# Tuning a minibinder against a putative bacterial ester cyclase

Target, a putative ester cyclase from bacteria: MSLTPESAMHAWFENLWNKGDETTIDTMLHVDGVVHGLPTPDGQPIRGPEAFKPFYRKFRTAFPDMSIEIVHSVTQGDMTLAHCRVKGTHSGDGIGLAATGRPIEFWGFALGRFDNGQLVEGWNCFDFLEMYQQCGVGLNLPPG

Starting minibinder: SEGDQKEQLLKAMLRLMFKNRMSKEISISFLKKVIKIIFPGELSDEQIEEIIAILEELANNPDKLSDEEKEELIERIIEIIREGSNS

Co-folded model of the target and the binder:
Amino acid sequence: MSLTPESAMHAWFENLWNKGDETTIDTMLHVDGVVHGLPTPDGQPIRGPEAFKPFYRKFRTAFPDMSIEIVHSVTQGDMTLAHCRVKGTHSGDGIGLAATGRPIEFWGFALGRFDNGQLVEGWNCFDFLEMYQQCGVGLNLPPG
Amino acid sequence: SEGDQKEQLLKAMLRLMFKNRMSKEISISFLKKVIKIIFPGELSDEQIEEIIAILEELANNPDKLSDEEKEELIERIIEIIREGSNS
Repeated sequence: MSLTPESAMHAWFENLWNKGDETTIDTMLHVDGVVHGLPTPDGQPIRGPEAFKPFYRKFRTAFPDMSIEIVHSVTQGDMTLAHCRVKGTHSGDGIGLAATGRPIEFWGFALGRFDNGQLVEGWNCFDFLEMYQQCGVGLNLPPG
Repeated sequence: SEGDQKEQLLKAMLRLMFKNRMSKEISISFLKKVIKIIFPGELSDEQIEEIIAILEELANNPDKLSDEEKEELIERIIEIIREGSNS
């Protein structure tokens, strides 16, 4: 039995981010899956599990304790919208900054279309600007 | 109520997207999907087009609109949705 879209969205965040289980990418991101709205070097969507792994590893290295709480979700048909609260500690170097030790807390939205429990297309709107500002990055902002 | 929570969810999302100046393609396409998910079958094609016009005004004028003007446009989207939900 595959997961429902709602339970698949919860399992995606719980297993991949809250538990840090990278194998989630291979089991839950469809081989042809497309993920929009995440910061990528070329500004293009992430296509498939192998392309998602570098993005994941970068953020997991920077924030080994990153957790993502779904505070509200709405499901219609094969799609689930999740309103998310992200927390973590900038204890590693993975986002192009030396670790600062600073906490992060920011919000975002993820929309996923699921097929048999696998994410086939995702759209993300997260406050990455706020994340970088909390890590001490600004136009001219010194650390701490 | 569930209706109030759906409206507050949409407002929170609109505020976030227009704070971050999301690209027009991800913003409009994403918001159209979101509105249909949150308020399924509640809006006519004409109401959806009216909402899209407001979203385009917000997306194309990020530096020309005050925070208060952005809020007024967001509230106008909510009013259109309420009119659809009552019909």

All structures and binding effects described here are predicted by computation, not measured.

## Design 1

Problem: What would you expect the binder swaps Asn20His and Ile38Leu to do to binding, if anything?

Solution: Probably weaken it. In the parent, our running best, Asn20 grazes the target's Phe126, Asp127 and Leu129, while Ile38 rests against its Leu81. The variant cannot be placed reliably, so contacts cannot tell us which swap is responsible. The starting design stays the parent.

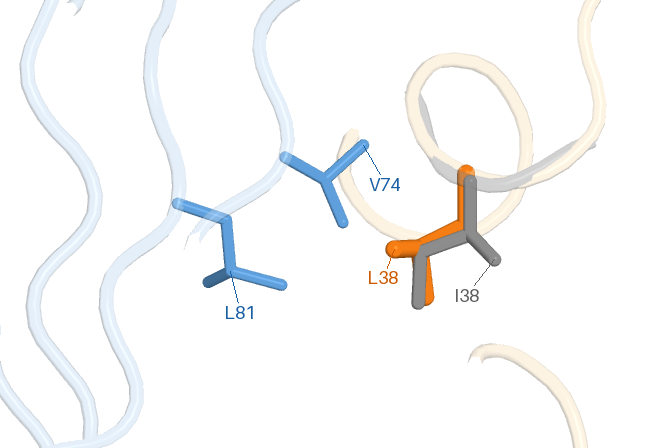
Ile38Leu overlaid on the parent's pose near Val74 and Leu81, with the old side chain gray, the new one orange and target residues blue. The close-ups each come from a single predicted structure, whose polar contacts are dashed; the description keeps to bonds found in a majority of the models.

## Design 2

Problem: Is predicted binding better after Met13Arg and Lys33Arg, or not?

Solution: No, it's far worse. The binder's Met13 lies against target Phe109, and its Lys33 against target Met79, Leu111 and Trp123. These greasy surfaces may suit arginine's broad, charged tip poorly, though the variant has no dependable pose to check. Both swaps are dropped.

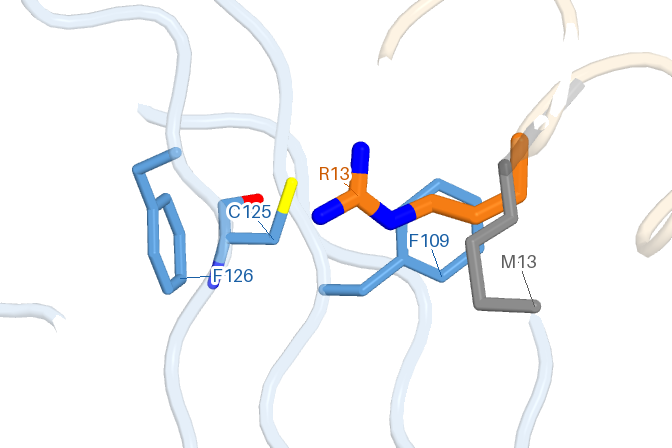
Met13Arg overlaid on the parent's pose near target Phe109, Cys125 and Phe126.

## Design 3

Problem: Should I expect Ala12Phe and Met17Tyr to boost binding?

Solution: No, expect a decline. On the binder's first helix, Ala12 brushes target Phe109 and Met17 meets target Cys125. Two added rings might crowd this face, but the variant's placement is too uncertain to say. The parent stays.

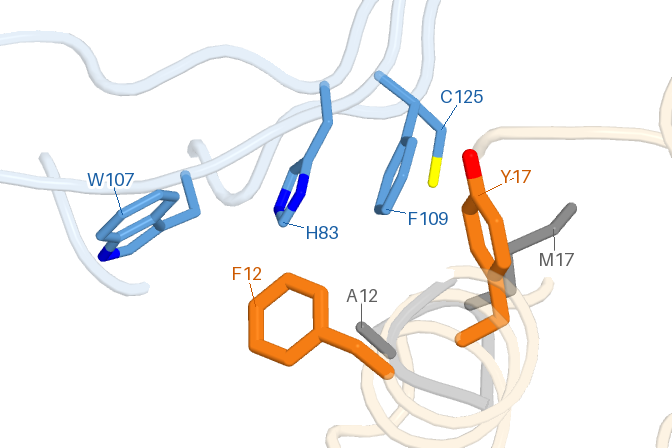
Met17Tyr and Ala12Phe overlaid on the parent's pose near target His83, Trp107, Phe109 and Cys125.

## Design 4

Problem: What's the likely effect of Leu16Gln?

Solution: Likely a large gain in binding. Leu16, on the first helix, touches the target's Phe109, Cys125 and Asp127. Gln16 keeps Phe109, reaches Trp107 and hydrogen-bonds to His83, suggesting that this spot rewards a side chain with a polar tip.

The binder also resettles: its Lys6 hydrogen-bonds to target Gln76, and both Lys6 and Leu9 meet target Val74. In exchange, Leu9 leaves target Phe109 and Ile37 leaves Val74. This design becomes the parent.

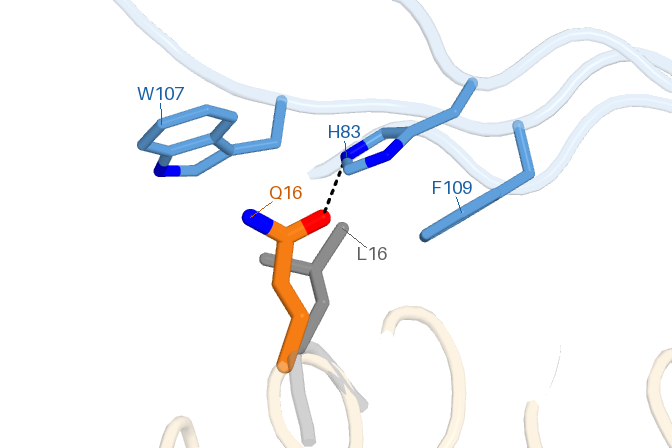
Leu16Gln near target His83, Trp107 and Phe109, with the old binder overlaid on the new pose.

## Design 5

Problem: Compare the Lys6Ser, Ile38Thr variant with the parent: which is predicted to bind more tightly?

Solution: The parent, by a wide margin. Ser6 loses lysine's hydrogen bond to target Gln76 and only skims target Val74. Thr38 trades target Leu81 for Val74, and the binder's Met17 and Phe30 lose contacts too. Shorter, polar side chains plausibly cover this patch less well. Neither is kept.

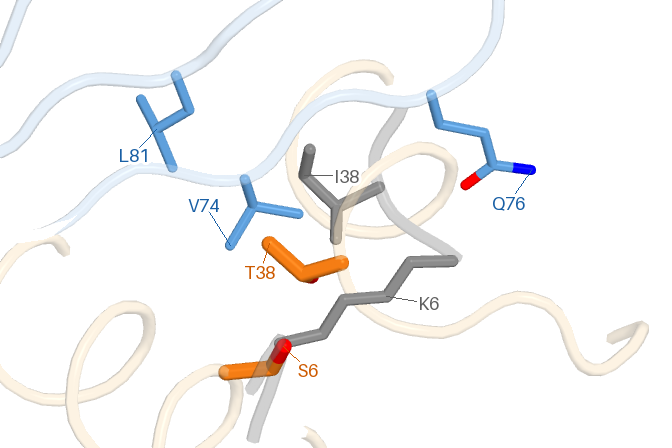
Ile38Thr and Lys6Ser near target Val74, Gln76 and Leu81.

## Design 6

Problem: What would you expect Lys33Thr to do to binding?

Solution: Probably weaken it. From the second helix, Lys33 spans the target's Leu111 and Trp123, whereas Thr33 reaches only Trp123. Lysine's long carbon chain seems to serve as a hydrophobic surface that threonine is too short to replace. Lys33 stays.

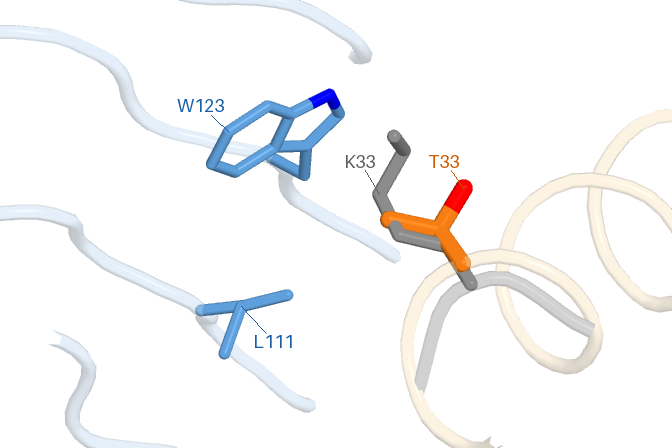
Lys33Thr near target Leu111 and Trp123.

## Design 7

Problem: Is predicted binding better after Lys6Phe and Met13Leu?

Solution: No, it's much worse. Phe6 still meets target Val74 but cannot hydrogen-bond to target Gln76. Leu13 keeps target Phe109 but loses Leu81. Elsewhere, the binder's Leu9 and Ile37 gain contacts while Met17 and Pro40 lose some. Either swap could be the costly one, and both are discarded.

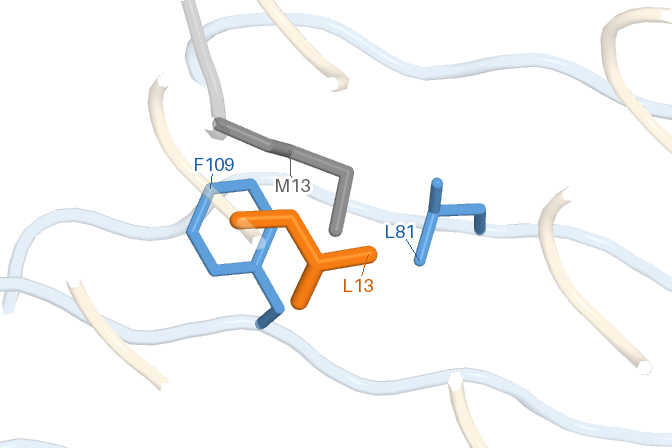
Met13Leu near target Leu81 and Phe109.

## Design 8

Problem: Should I expect Val34Phe and Ile38Tyr to boost binding?

Solution: No, expect a steep decline. Both original residues sit against target Leu81. Phe34 adds target Phe109, while Tyr38 adds target Leu111 and Trp123 and hydrogen-bonds to their backbones. But the binder moves, breaking its Lys6, Leu9 and Pro40 contacts with target Val74, His83 and Gln76, respectively. The rings may gain local contacts at the expense of overall fit. The parent stays.

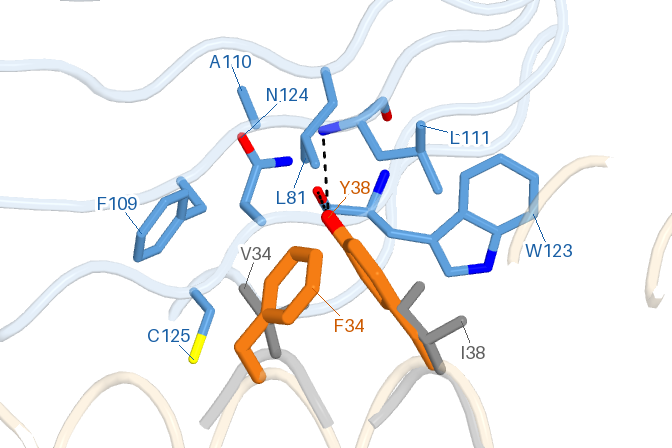
Ile38Tyr and Val34Phe near target Leu81, Phe109, Leu111 and Trp123, with the old binder overlaid on the new pose.

## Design 9

Problem: What's the likely effect of Met13Val and Leu58Ile?

Solution: Likely a gain in binding. Val13 keeps methionine's contact with target Phe109 but gives up Leu81. Position 58, on the third helix, stays off the interface.

The binder repositions, bringing Ala12 onto target Phe109 and Gln16 onto target Cys125 and Asp127, while Lys6 and Leu9 pull away from the target's Val74 and Gln76 patch. Compact valine may allow this new seating, though its effect is not isolated. Both swaps enter the new parent.

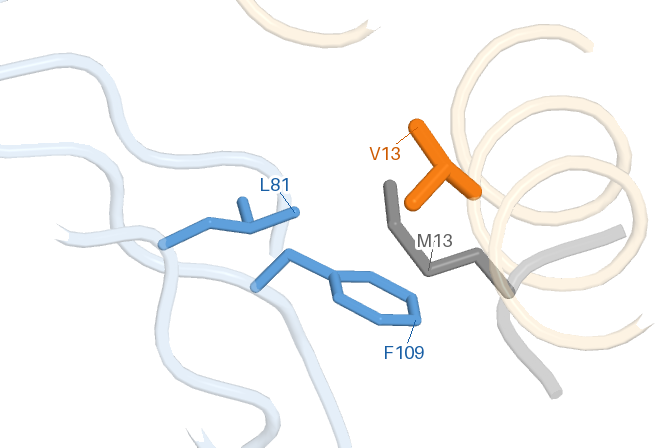
Met13Val near target Leu81 and Phe109.

## Design 10

Problem: Compare the Lys19Arg variant with the parent: which is predicted to bind more tightly?

Solution: Neither; they look about equivalent. The binder's Lys19 forms a salt bridge with Asp127, on a target loop. Arg19 keeps it and adds another to target Glu130, without evident benefit. Either positive side chain seems adequate, and Lys19 stays.

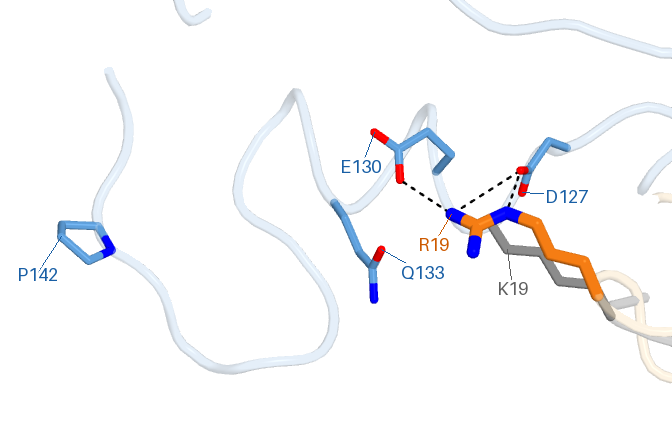
Lys19Arg near target Asp127 and Glu130.

## Design 11

Problem: What would you expect Phe18Leu and Asn20Ser to do to binding?

Solution: Probably weaken it. Position 18 has no lasting target contact either way. Asn20, however, hydrogen-bonds to the backbone of target Phe126, whereas the shorter Ser20 merely grazes target Cys125. The binder's Lys19 and Ile37 also lose some packing. The missing bond is a plausible cause, and neither swap is kept.

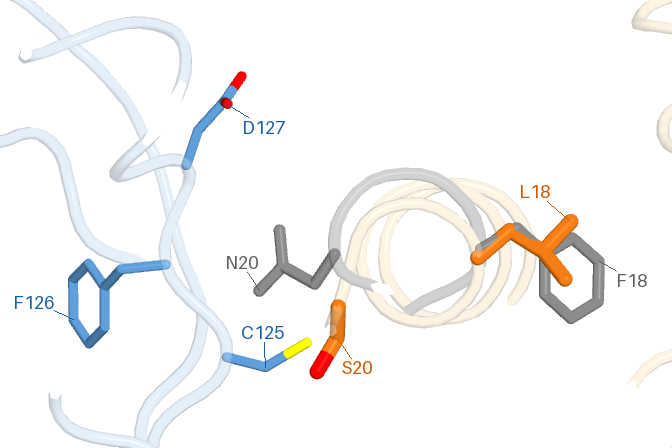
Asn20Ser and Phe18Leu, with target Cys125, Phe126 and Asp127.

## Design 12

Problem: Is predicted binding better after Asn20Lys and Val34Ala?

Solution: No, it's worse. Lys20 loses the bond to target Phe126, and Ala34 hardly reaches target Leu81, which valine covers. The binder's Gln16 finds the backbone of target Trp107 but leaves Cys125 and Asp127. With both helices altered, the cost cannot be pinned on one swap. The parent stays.

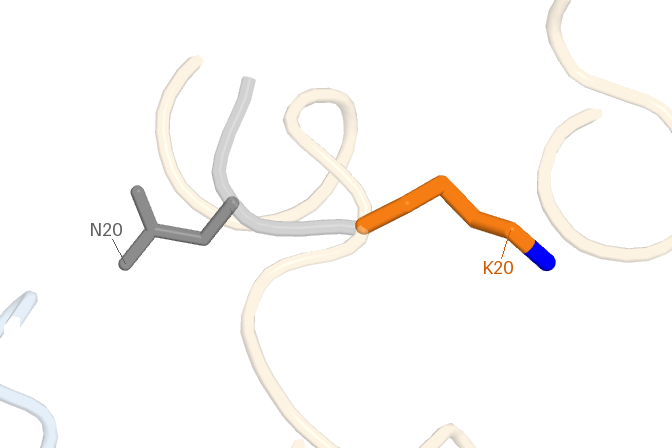
Asn20Lys with the old binder overlaid on the new pose and no target residue close enough to draw.

## Design 13

Problem: Should I expect Val13Gln to boost binding?

Solution: No, expect a sharp decline. Gln13 touches target Phe109 just as valine does, but the binder's Gln16, Lys19 and Asn20 lose contacts along target Cys125 to Asp127, including the backbone hydrogen bond. A longer, polar residue here appears to unsettle the helix farther along. Val13 stays.

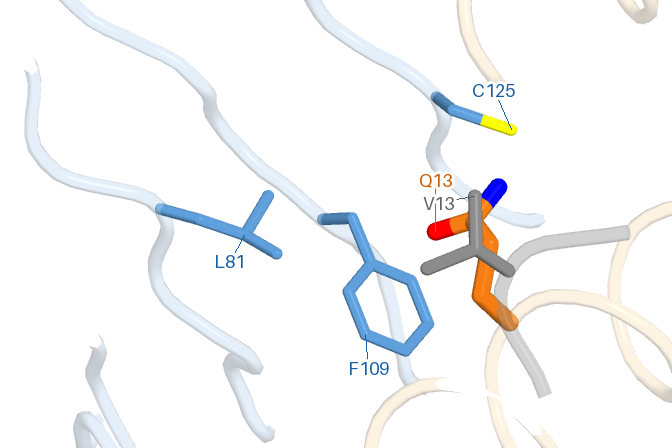
Val13Gln near target Leu81, Phe109 and Cys125.

## Design 14

Problem: What's the likely effect of Val13Ser and Gln16Arg?

Solution: Likely a large loss in binding. Both parent residues lean on target Phe109, and Gln16 also meets target Cys125 and Asp127. Serine offers little hydrophobic surface and arginine may be too bulky, but without a trustworthy pose these remain guesses. Both swaps are dropped.

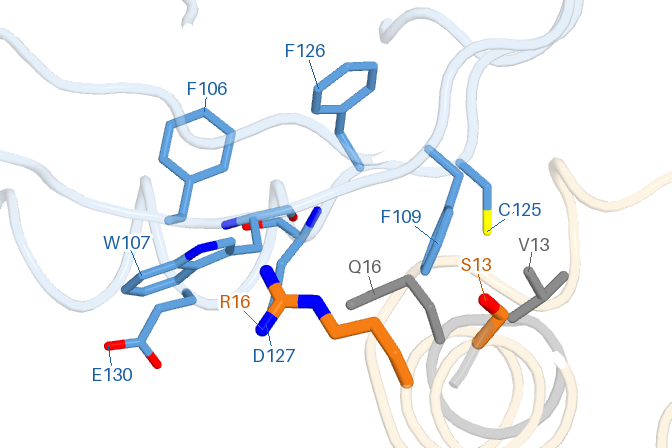
Gln16Arg and Val13Ser overlaid on the parent's pose near target Trp107, Phe109, Cys125 and Asp127.

## Design 15

Problem: Compare the Asn20Asp, Ile37Val variant with the parent: which is predicted to bind more tightly?

Solution: The parent, by far. Asp20 lacks asparagine's hydrogen-bond donor and loses target Phe126; its charge may also be unwelcome near target Asp127. Ile37 spans the target's Val74, Gln76, Met79, Leu81 and Leu111, but Val37 retains only Leu111 as the binder slides. Neither swap is kept.

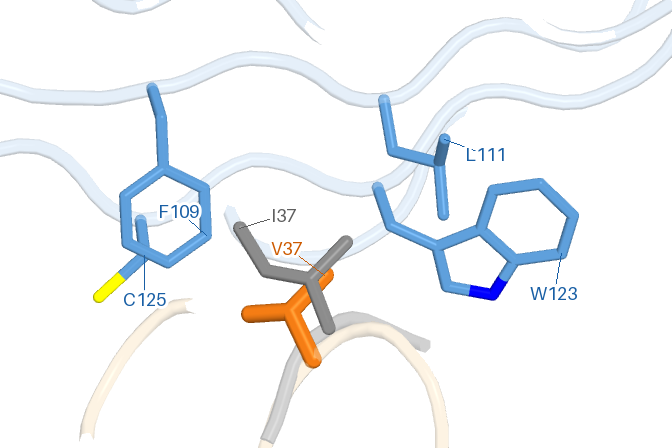
Ile37Val near target Phe109, Leu111, Trp123 and Cys125, with the old binder overlaid on the new pose.

## Design 16

Problem: What would you expect Val13Met and Ile37Trp to do to binding?

Solution: Probably weaken it. Met13 still meets target Phe109, and Trp37 keeps isoleucine's partners while adding hydrogen bonds with target Gln76. Yet the binder shifts, pulling Ala12 off Phe109 and Gln16 off target Cys125 and Asp127. This undoes contacts gained in design 9, which may outweigh the new bonds. The parent stays.

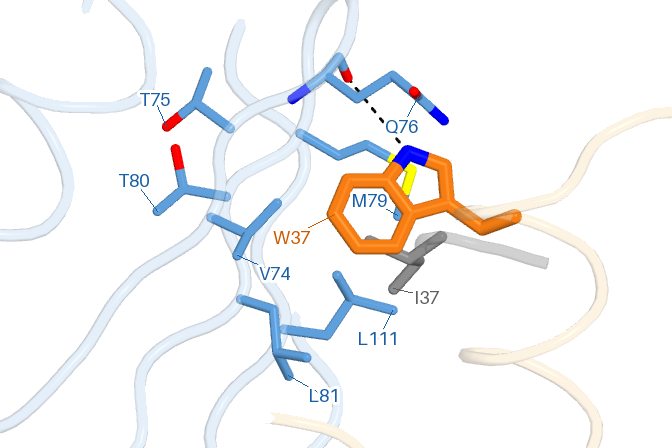
Ile37Trp near target Val74, Gln76, Met79, Leu81 and Leu111, with the old binder overlaid on the new pose.

## Design 17

Problem: Is predicted binding better after Leu55Phe and Asp67Lys?

Solution: Not better; essentially unchanged. These positions, on the third and fourth helices, make no sustained target contact before or after. The binder's Ile26 picks up target His36 while Lys19 and Ile37 lose some packing, with little net effect. The parent stays.

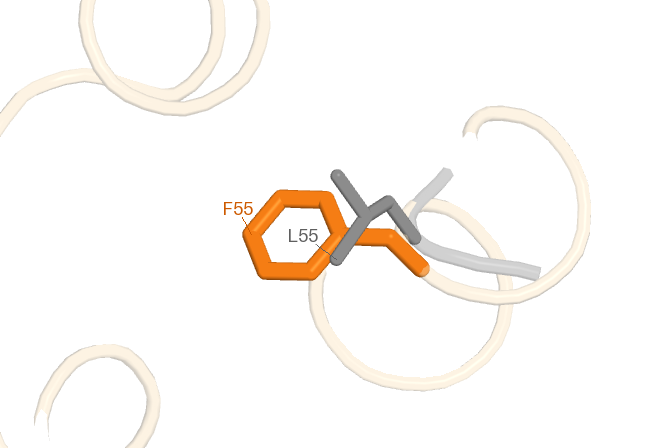
Leu55Phe, with no target residue close enough to draw.

## Design 18

Problem: Should I expect Asn20Trp to boost binding?

Solution: No, expect a severe decline. The swap replaces the small amide bonded to target Phe126's backbone with a bulky ring system, and no reliable pose emerges. Every replacement tried here accompanies weaker predicted binding, suggesting a need for asparagine's particular size and chemistry. Asn20 stays.

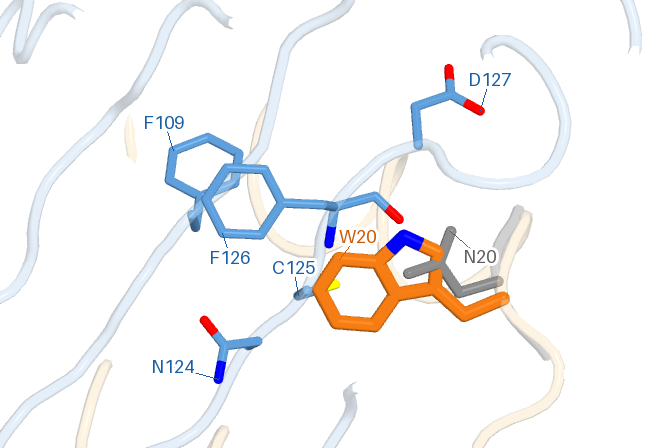
Asn20Trp overlaid on the parent's pose near target Cys125, Phe126 and Asp127.

## Design 19

Problem: What's the likely effect of Ile26Glu and Ile38Leu?

Solution: Likely a gain in binding. Position 26 has no persistent target contact in either form. Leu38 keeps target Leu81 and adds Val74, while the binder's Leu9 gains target Leu81, His83 and Phe109. Leucine's different branching may fit this patch better, but it is never tested alone. Its poorer showing in design 1 comes with Asn20His and another parent. Both swaps are kept.

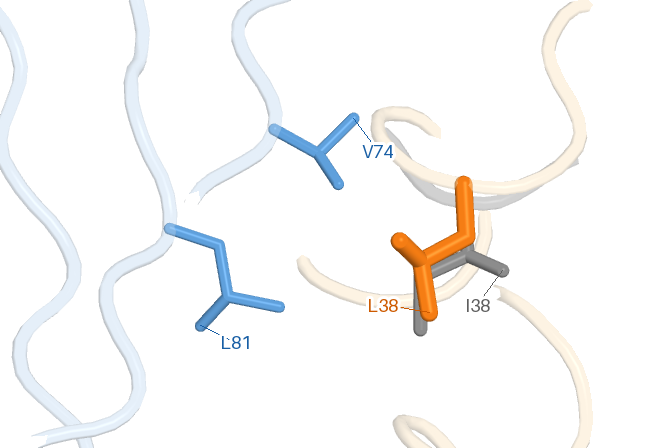
Ile38Leu near target Val74 and Leu81.

## What this target wants

Design 19 is the best overall, with a confidently modelled interface and far better predicted binding than the start. It carries Met13Val, Leu16Gln, Ile26Glu, Ile38Leu and Leu58Ile.

Final sequence: SEGDQKEQLLKAVLRQMFKNRMSKEESISFLKKVIKILFPGELSDEQIEEIIAILEEIANNPDKLSDEEKEELIERIIEIIREGSNS

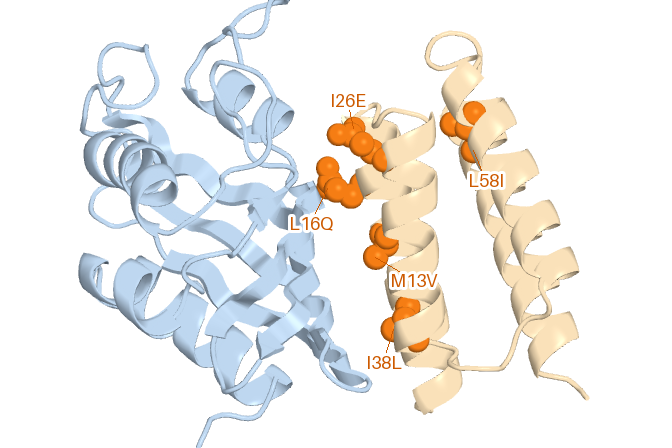
The final complex, with the target pale blue, the binder pale orange and side chains that differ from the start as orange spheres.

The predictions favor two binder helices lying across the target's largely hydrophobic strands. On the first, Leu9, Ala12 and a compact, nonpolar Val13 gather around target Phe109. Polar residues follow: glutamine at 16, the clearest single improvement; lysine or arginine at 19, facing target Asp127 and Glu130; and asparagine at 20, bonding to target Phe126's backbone.

On the second helix, they favor Phe30 and a long Lys33 over target Leu111 and Trp123. Medium aliphatic side chains at 34, 37 and 38 cover the target's Val74, Met79 and Leu81, with the binder's Pro40 beside target Gln76.

The predictions argue against glutamine at 13, shortening 33 and replacing Asn20. Paired swaps also caution against shrinking 34, 37 or 38, or adding aromatic bulk there: extra local contacts can come with a poorer fit for the binder as a whole.